# Mutating a minibinder against a DUF1040 family protein

The target was a DUF1040 family protein, possibly a single domain of it.

Target sequence: MYTDLTWKTLHRVINQTISDMLDEQQTLNVPSLRARLHDMAEKEDDELMVLCYWQASKILTRLPATVTATQLIEAARHAFRTPLDHDLL

Starting minibinder: SSEEAEEAVKEIKKESESEILAVALVFGLAAALLMSEEGISESDVEFAKSLLQMADELLEAHENLPPEEQKKVYEEELKRFDKAYEKWKKAQ

Here is the predicted structure of the unmutated complex.
């Protein structure tokens, strides 16, 4: 188990990077997101943040390039249902 | 493939110490993939924005609320996700 602060930082870094790339109208996919995280790591002075950027990049390798948006959205529906949700799709 | 997507979500869920953080990450990744496709529609953009908003609210709840309130936000955001999904699905 690593600390909740480090894990929370990883999630926030990924979501903020995605949001920034959307605002800049950049092509957004796993390779481009990873490339941006690596560039951020190269420019960062804070060793903890450098680790966070590389860890975020490593987490993204869990998502194969062959996964589509629809497939991920459907997987999320199956994995994160509430206990009171009776619509099982 | 659908099997690869399900495996990725299971792995993220397994590695996360908080389900609220796992959901926020998956919503962010889904929004990213949705916006990266060619020929994206207005409904695709609307859904991607909703996913990012829900992810941000989940992260804020995890950071700022006691666990009991975090659970309430988690349940509310999953209901919002289901509603946003149904709207997006109908537009397909």
């Amino acid at each position: 188990m690593y600390t909740d602060l480090t894990w929370k930082t990883l999630h926030r870094v990924i979501n903020q990077t995605i949001s920034d790339m959307l605002d800049e109208q950049q092509t957004l996919n796993v390779p481009s997101l990873r490339a941006r995280l690596h560039d951020m790591a190269e420019k960062e002075d804070d060793e903890l943040m450098v680790l966070c950027y590389w860890q975020a990049s490593k987490i993204l390798t869990r998502l194969p390039a062959t996964v589509t948006a629809t497939q991920l959205i459907e997987a999320a529906r199956h994995a994160f249902r509430t206990p009171l949700d009776h619509d099982l799709l | 493939s659908s099997e690869e997507a399900e495996e990725a979500v299971k792995e993220i869920k397994k590695e996360s110490e908080s389900e609220i953080l796992a959901v926020a990450l998956v919503f962010g990744l889904a929004a990213a993939l949705l916006m990266s496709e060619e020929g994206i529609s207005e409904s695709d953009v609307e859904f991607a924005k909703s996913l990012l908003q829900m992810a941000d609210e989940l992260l804020e709840a995890h950071e700022n609320l006691p666990p009991e309130e975090q659970k309430k936000v988690y349940e509310e955001e999953l209901k919002r996700f289901d509603k946003a999904y149904e709207k997006w699905k109908k537009a397909q």

Every structure and every effect on binding described here was a computational prediction, not a measurement.

Mutant 1. Under p.Ala32Gly, predicted affinity for the target went up. Ala32, in the binder's second helix, had rested against target Ile18 and Leu28, whereas glycine only grazed these and Leu22. Elsewhere, binder Val9 reached target Ala79, and binder Ile12 and Glu17 met target Trp7, although hydrogen bonds near the binder's N terminus were lost. Removing the methyl group may have let the helices settle differently. This mutant became the running best.

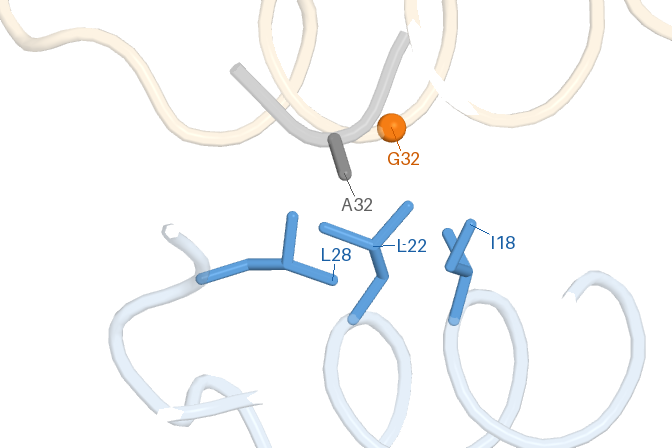
The p.Ala32Gly site, with the old residue in gray, the new one in orange, and target Ile18, Leu22 and Leu28 in blue. Each close-up shows one of several predicted models, with close polar atoms joined by dashes; a bond that most other predictions lack is treated as absent in the text.

Mutant 2. With p.Ser1Asp, p.Lys13Val and p.Ala22Asn, the binder was predicted to be far looser than the running best. Its first residue stayed marginal. In the first helix, Val13 still touched target Phe80 but lacked lysine's hydrogen bond to the target Ala79 backbone, while Asn22 in the second helix gave up alanine's contact with Phe80. A polar amide probably suited that aromatic neighbor poorly, though no mutation was tested alone.

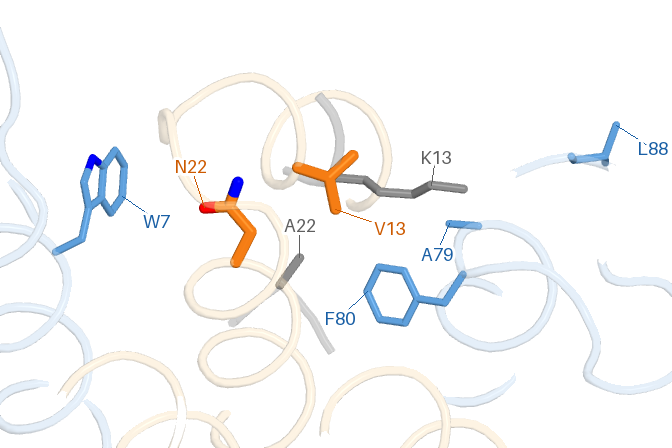
Binder mutations p.Lys13Val and p.Ala22Asn with target Trp7, Ala79, Phe80 and Leu88.

Mutant 3. In the presence of p.Ala22Met, p.Leu33Val and p.Glu63Tyr, modelled binding appeared greatly diminished. Binder position 22 again lost target Phe80, and the shorter Val33 traded target Leu28 and Asn29 for Thr68 and Leu72. In the binder's third helix, Tyr63 hydrogen-bonded to the backbone of target Lys8 but could not keep glutamate's salt bridges to Lys8 and Arg12. Any of these changes could have contributed.

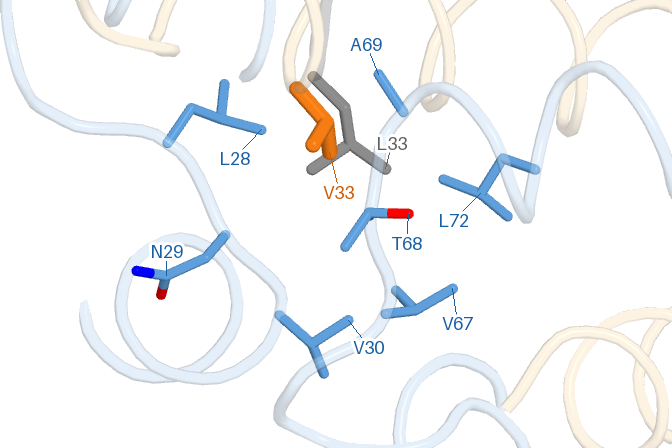
The p.Leu33Val site among target residues including Leu28, Asn29, Thr68, Ala69 and Leu72.

Mutant 4. Under p.Ile12Asp, computed affinity fell sharply. Ile12, in the binder's first helix, had leaned on target Trp7, but aspartate found no stable partner. The same helix also lost contacts with target Pro64, Gln71 and His78. Replacing a hydrophobic side chain with a short, charged one probably disturbed how the whole helix lay against the target.

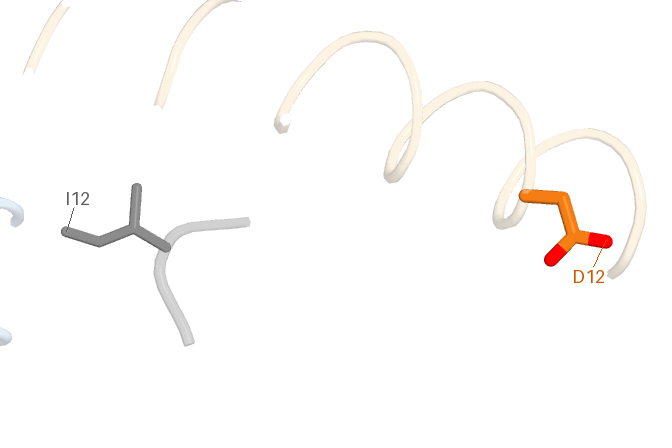
The p.Ile12Asp site, with the old binder laid onto the new pose and no target residue near enough to draw.

Mutant 5. A binder carrying p.Glu17Leu, p.Val26Pro and p.Ala55His was expected to be looser than the running best. Its loop residue Leu17 only skimmed target Trp7, while His55 in the third helix gained contact with target Asn15. Binder Pro26 kept valine's contact with target Leu72 but lost Phe80. Proline tends to disrupt helices, making it a plausible but unproven culprit within the second helix.

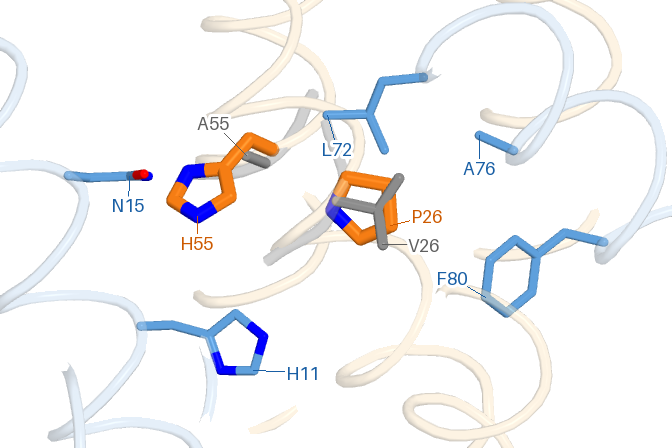
Binder mutations p.Val26Pro and p.Ala55His with target His11, Asn15, Leu72, Ala76 and Phe80.

Mutant 6. In the presence of p.Ala55Ser, predicted binding appeared essentially unaffected. The binder's alanine had hardly reached target His11, and serine's hydroxyl added a hydrogen bond to target Asn15. Changes elsewhere may have offset it: binder Glu17 came close to the like-charged target Asp4, and contacts with target Trp7, Lys8 and Arg12 were lost. The running best still carried only p.Ala32Gly.

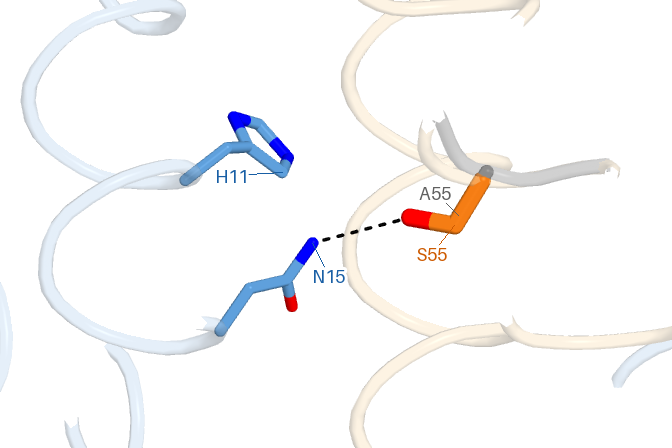
The p.Ala55Ser site beside target His11 and Asn15.

Mutant 7. Under p.Glu4Asn, p.Glu19Phe and p.Ala24Ile, expected affinity went down. Binder Asn4 drew away from target Pro64. In the second helix, Phe19 kept target Phe80 and added Leu89, and Ile24 touched target His11 as alanine had. However, nearby binder Leu21 and Ala22 lost target Lys8 and Phe80, respectively, so the added bulk may have displaced existing packing.

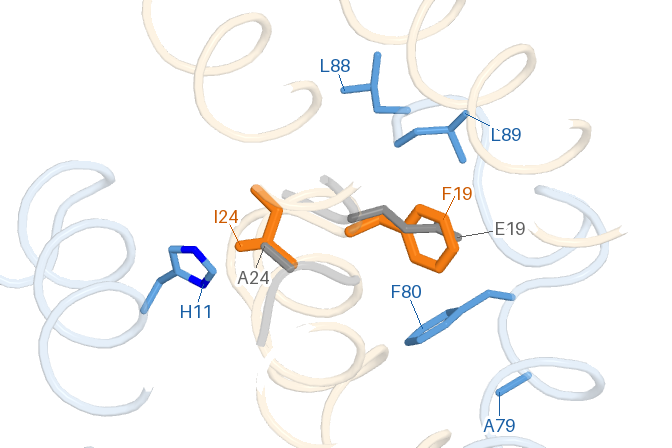
Binder mutations p.Glu19Phe and p.Ala24Ile with target His11, Ala79, Phe80, Leu88 and Leu89.

Mutant 8. With p.Lys10Glu, p.Val23Ala and p.Leu52Phe, the binder was predicted to be tighter than the running best. Its Glu10 settled against target Ala79, where lysine had made no lasting contact, and the smaller Ala23 retained target Phe80. In the third helix, Phe52 reached target Ile18 and Leu22, a hydrophobic patch that Leu52 had touched in the starting design but no longer held. The credit could not be divided, and all three mutations were carried forward.

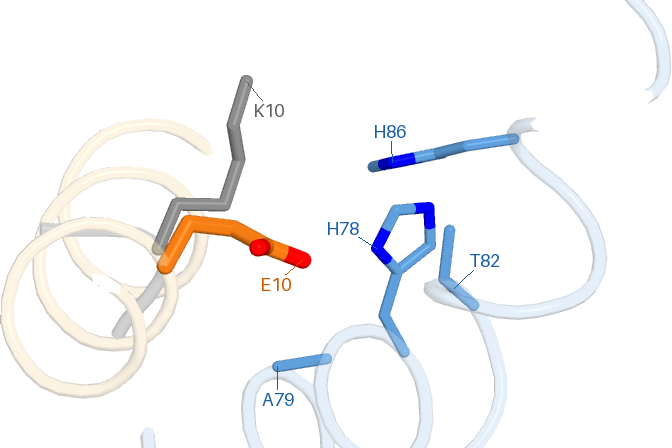
The p.Lys10Glu site with target His78, Ala79, Thr82 and His86.

Mutant 9. In the presence of p.Phe47Met, computed binding looked about the same. Both side chains lay against target Ile73 from the binder's third helix, and binder Leu51 and Phe81 now touched that residue too. The site seemed to accept a flexible hydrophobic chain as readily as an aromatic ring. The mutation was not kept.

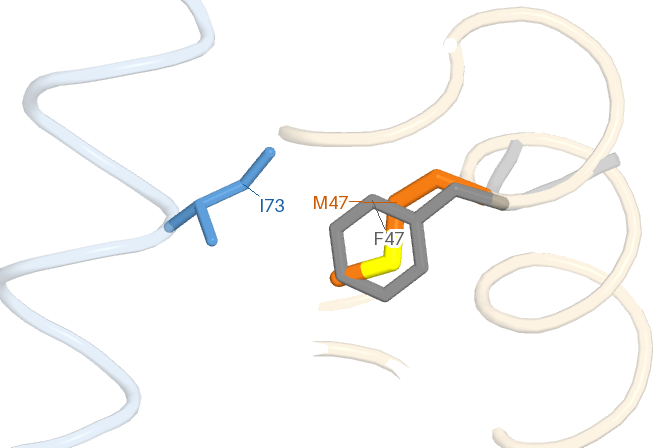
The p.Phe47Met site next to target Ile73.

Mutant 10. Under p.Glu6Ile, predicted affinity held steady. From the binder's first helix, isoleucine covered target Ala75 and His78 just as glutamate had, suggesting that this contact depended little on charge. Glu6 stayed in the running best.

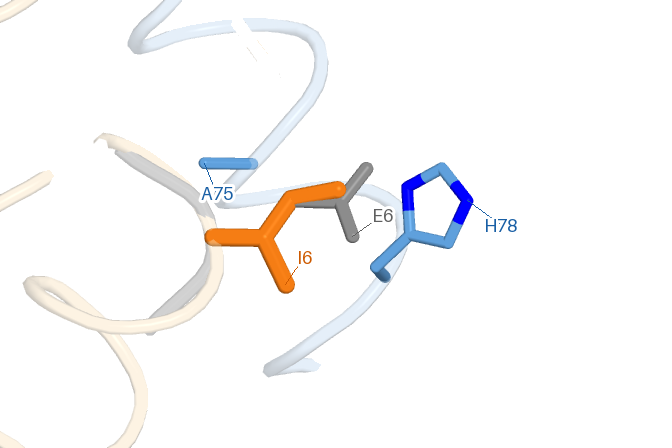
The p.Glu6Ile site beside target Ala75 and His78.

Mutant 11. The p.Ser1His binder was modelled as on par with the running best. Serine at its N-terminal tip had only brushed target Gln71. Histidine made no consistent contact, and binder Ser2 met Gln71 instead. The tip seemed to contribute little, and the mutation was left behind.

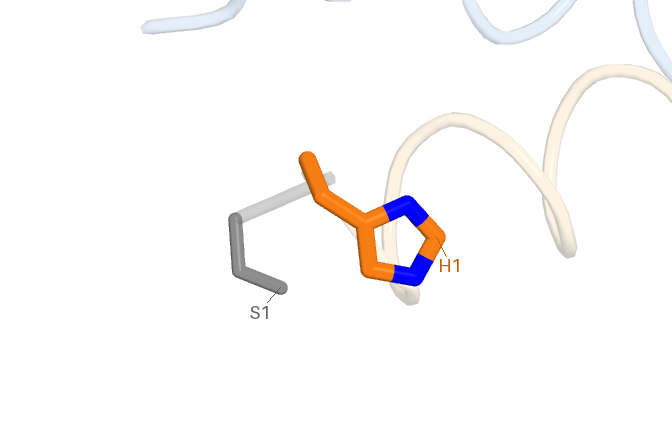
The p.Ser1His site, with the old binder overlaid on the new pose and no target residue within drawing range.

Mutant 12. In the presence of p.Glu37Phe, p.Glu86Trp and p.Trp88Met, predicted binding was diminished. Binder loop position 37 lost its faint contact with target Ala69 and Thr70. In the fourth helix, Trp86 lay against target Arg77 in place of a salt bridge, and Met88 failed to keep tryptophan's contact with target Ile73. Lost packing and lost charge pairing were both possible causes.

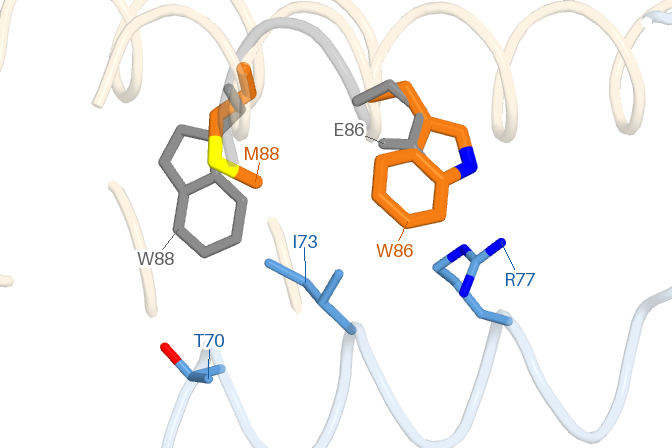
Binder mutations p.Glu86Trp and p.Trp88Met with target Thr70, Ile73 and Arg77.

Mutant 13. Under p.Ala55Ser, now made on top of mutant 8, computed affinity rose. Binder Ala55 had no regular partner in this background, and serine again formed a hydrogen bond to target Asn15. Unlike in mutant 6, no other contacts changed, which may explain why the same bond paid off here. This mutant became the running best.

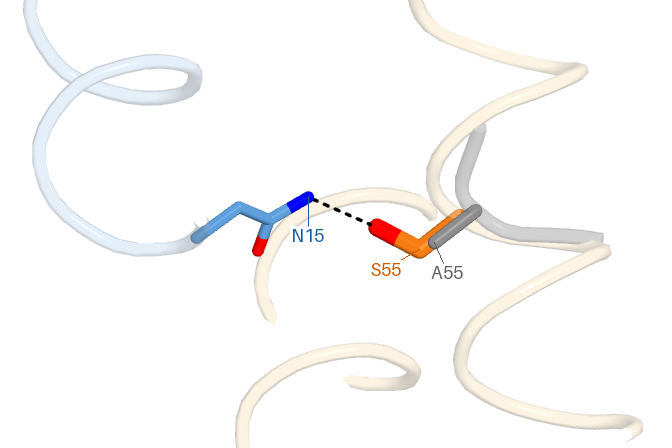
The p.Ala55Ser site with target Asn15.

Mutant 14. With p.Glu86Asp, the binder was expected to roughly match the running best. The shorter acid lost the salt bridge to target Arg77, and binder Asp82 came near the like-charged target Asp85. The bridge from position 86 therefore seemed dispensable, making its loss a less likely explanation for mutant 12. Glu86 was retained.

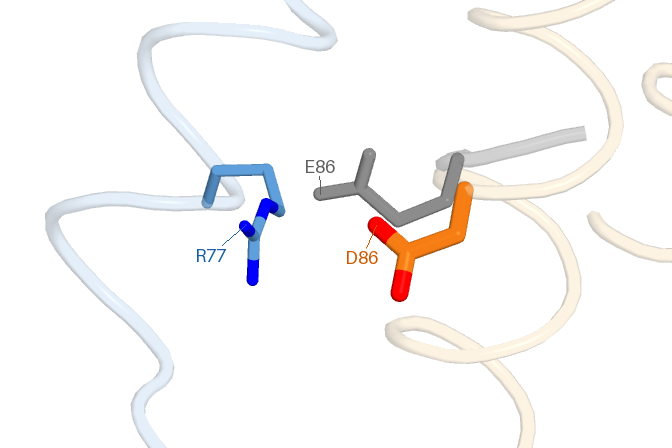
The p.Glu86Asp site beside target Arg77.

Mutant 15. In the presence of p.Ala5Arg, p.Ser36Phe and p.Phe81Trp, modelled binding appeared much weaker. Binder Arg5 added contact with target Pro64, and binder Trp81 added a hydrogen bond to the target Phe80 backbone. At the end of the second helix, Phe36 spread over target Leu22 and Gln25 through Leu28 but lost serine's hydrogen bond to the Leu28 backbone. That loss may have mattered, though the mostly expanded contacts did not explain so large a drop.

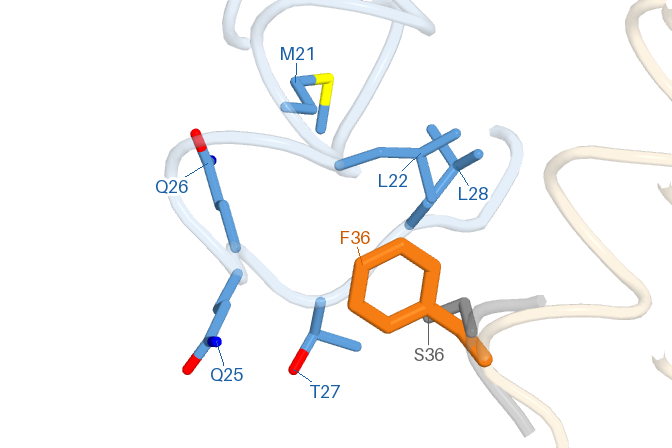
The p.Ser36Phe site among target residues including Leu22, Gln25, Gln26, Thr27 and Leu28.

Mutant 16. Under p.Ser36Tyr alone, predicted affinity declined. Tyrosine lay along target Thr27 and Leu28 and hydrogen-bonded to Thr27, but the bond to the Leu28 backbone disappeared again. Together with mutant 15, this suggested that the target loop preferred a small hydroxyl side chain close to its backbone over an aromatic ring.

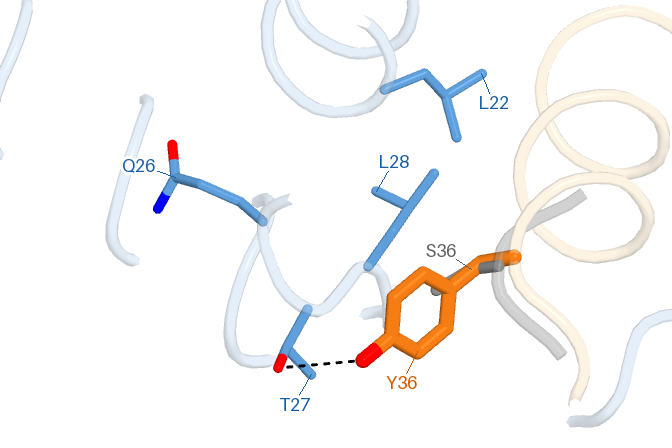
The p.Ser36Tyr site with target Leu22, Gln26, Thr27 and Leu28.

Mutant 17. The p.Ala30Trp binder was predicted to be far looser than the running best. Ala30, in its second helix, had sat against target Leu72. With tryptophan, the binder could not be placed reliably on the target, so its new contacts were unknown. Most likely there was no room for an indole where a methyl group had fitted.

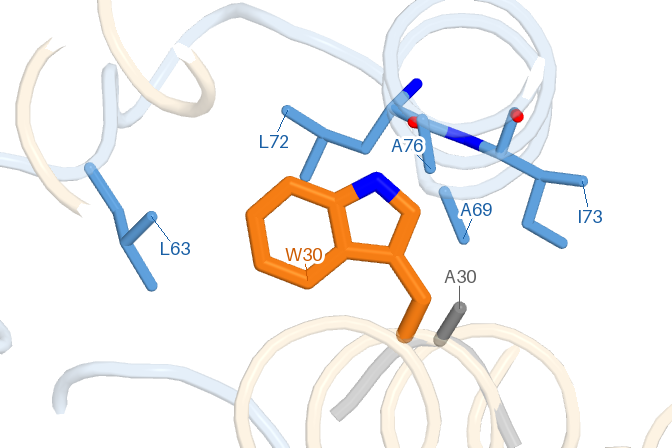
The p.Ala30Trp site with target Leu63, Ala69, Leu72, Ile73 and Ala76.

Mutant 18. In the presence of p.Ile12Lys, p.Glu15Trp and p.Leu78Tyr, computed binding was greatly reduced. Binder Lys12 lost isoleucine's packing against target Arg62 and Leu63, and binder Trp15 lost glutamate's salt bridge to Arg62. Tyr78, in the fourth helix, kept target Phe80 and added Arg81. The pose shifted, and the first helix shed contacts with target Gln71, Ala75 and His78. This echoed the charge at position 12 in mutant 4, although the other mutations may have shared the blame.

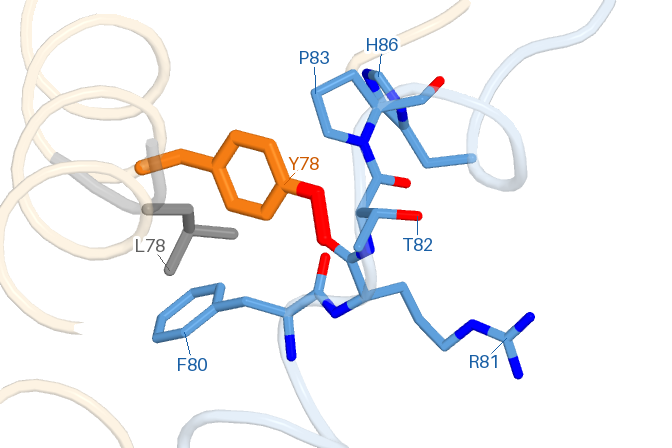
The p.Leu78Tyr site with target Phe80, Arg81, Thr82, Pro83 and His86.

The overall best was mutant 13, which combined p.Lys10Glu, p.Val23Ala, p.Ala32Gly, p.Leu52Phe and p.Ala55Ser. It was predicted to bind far better than the starting design, with a confidently modelled interface.

Final sequence: SSEEAEEAVEEIKKESESEILAAALVFGLAAGLLMSEEGISESDVEFAKSLFQMSDELLEAHENLPPEEQKKVYEEELKRFDKAYEKWKKAQ

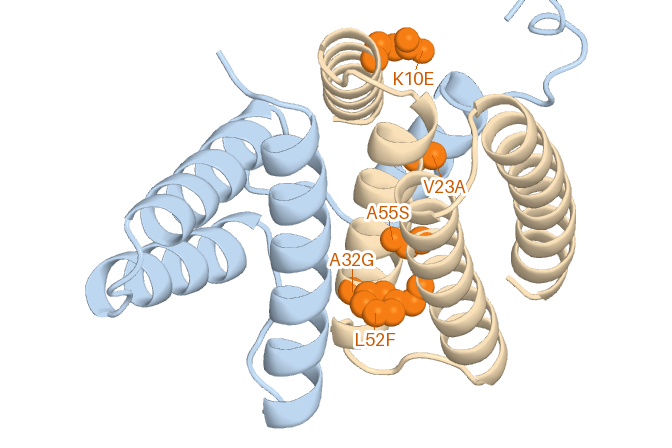
The whole final complex, with the target in pale blue, the binder in pale orange and the side chains that differ from the start as orange spheres.

Overall, the predictions favored a closely fitted hydrophobic interface. Binder Val9, Ala22, Ala23, Val26 and Leu78 gathered around target Phe80, while binder Val26, Leu29 and Ala30 covered target Leu72. Binder Phe47, Tyr85 and Trp88 met target Ile73, with methionine also tolerated at 47. The favored binder had a hydrophobic residue at 12, small residues at 22 and 30, and glycine at 32. Glu10, Ala23 and an aromatic Phe52 facing target Ile18 were supported only as a set.

Among polar contacts, the predictions favored serine at binder 36 for the target Leu28 backbone and, in the later background, at 55 for target Asn15. The best design also paired its Glu11 and Glu15 with target Arg62, and its Asp82 and Glu86 with target Arg77, though the last bridge appeared optional. Single mutations argued against aspartate at 12 and large aromatics at 30 or 36. Combined mutations cast less certain doubt on lysine at 12, larger residues at 22 and proline at 26.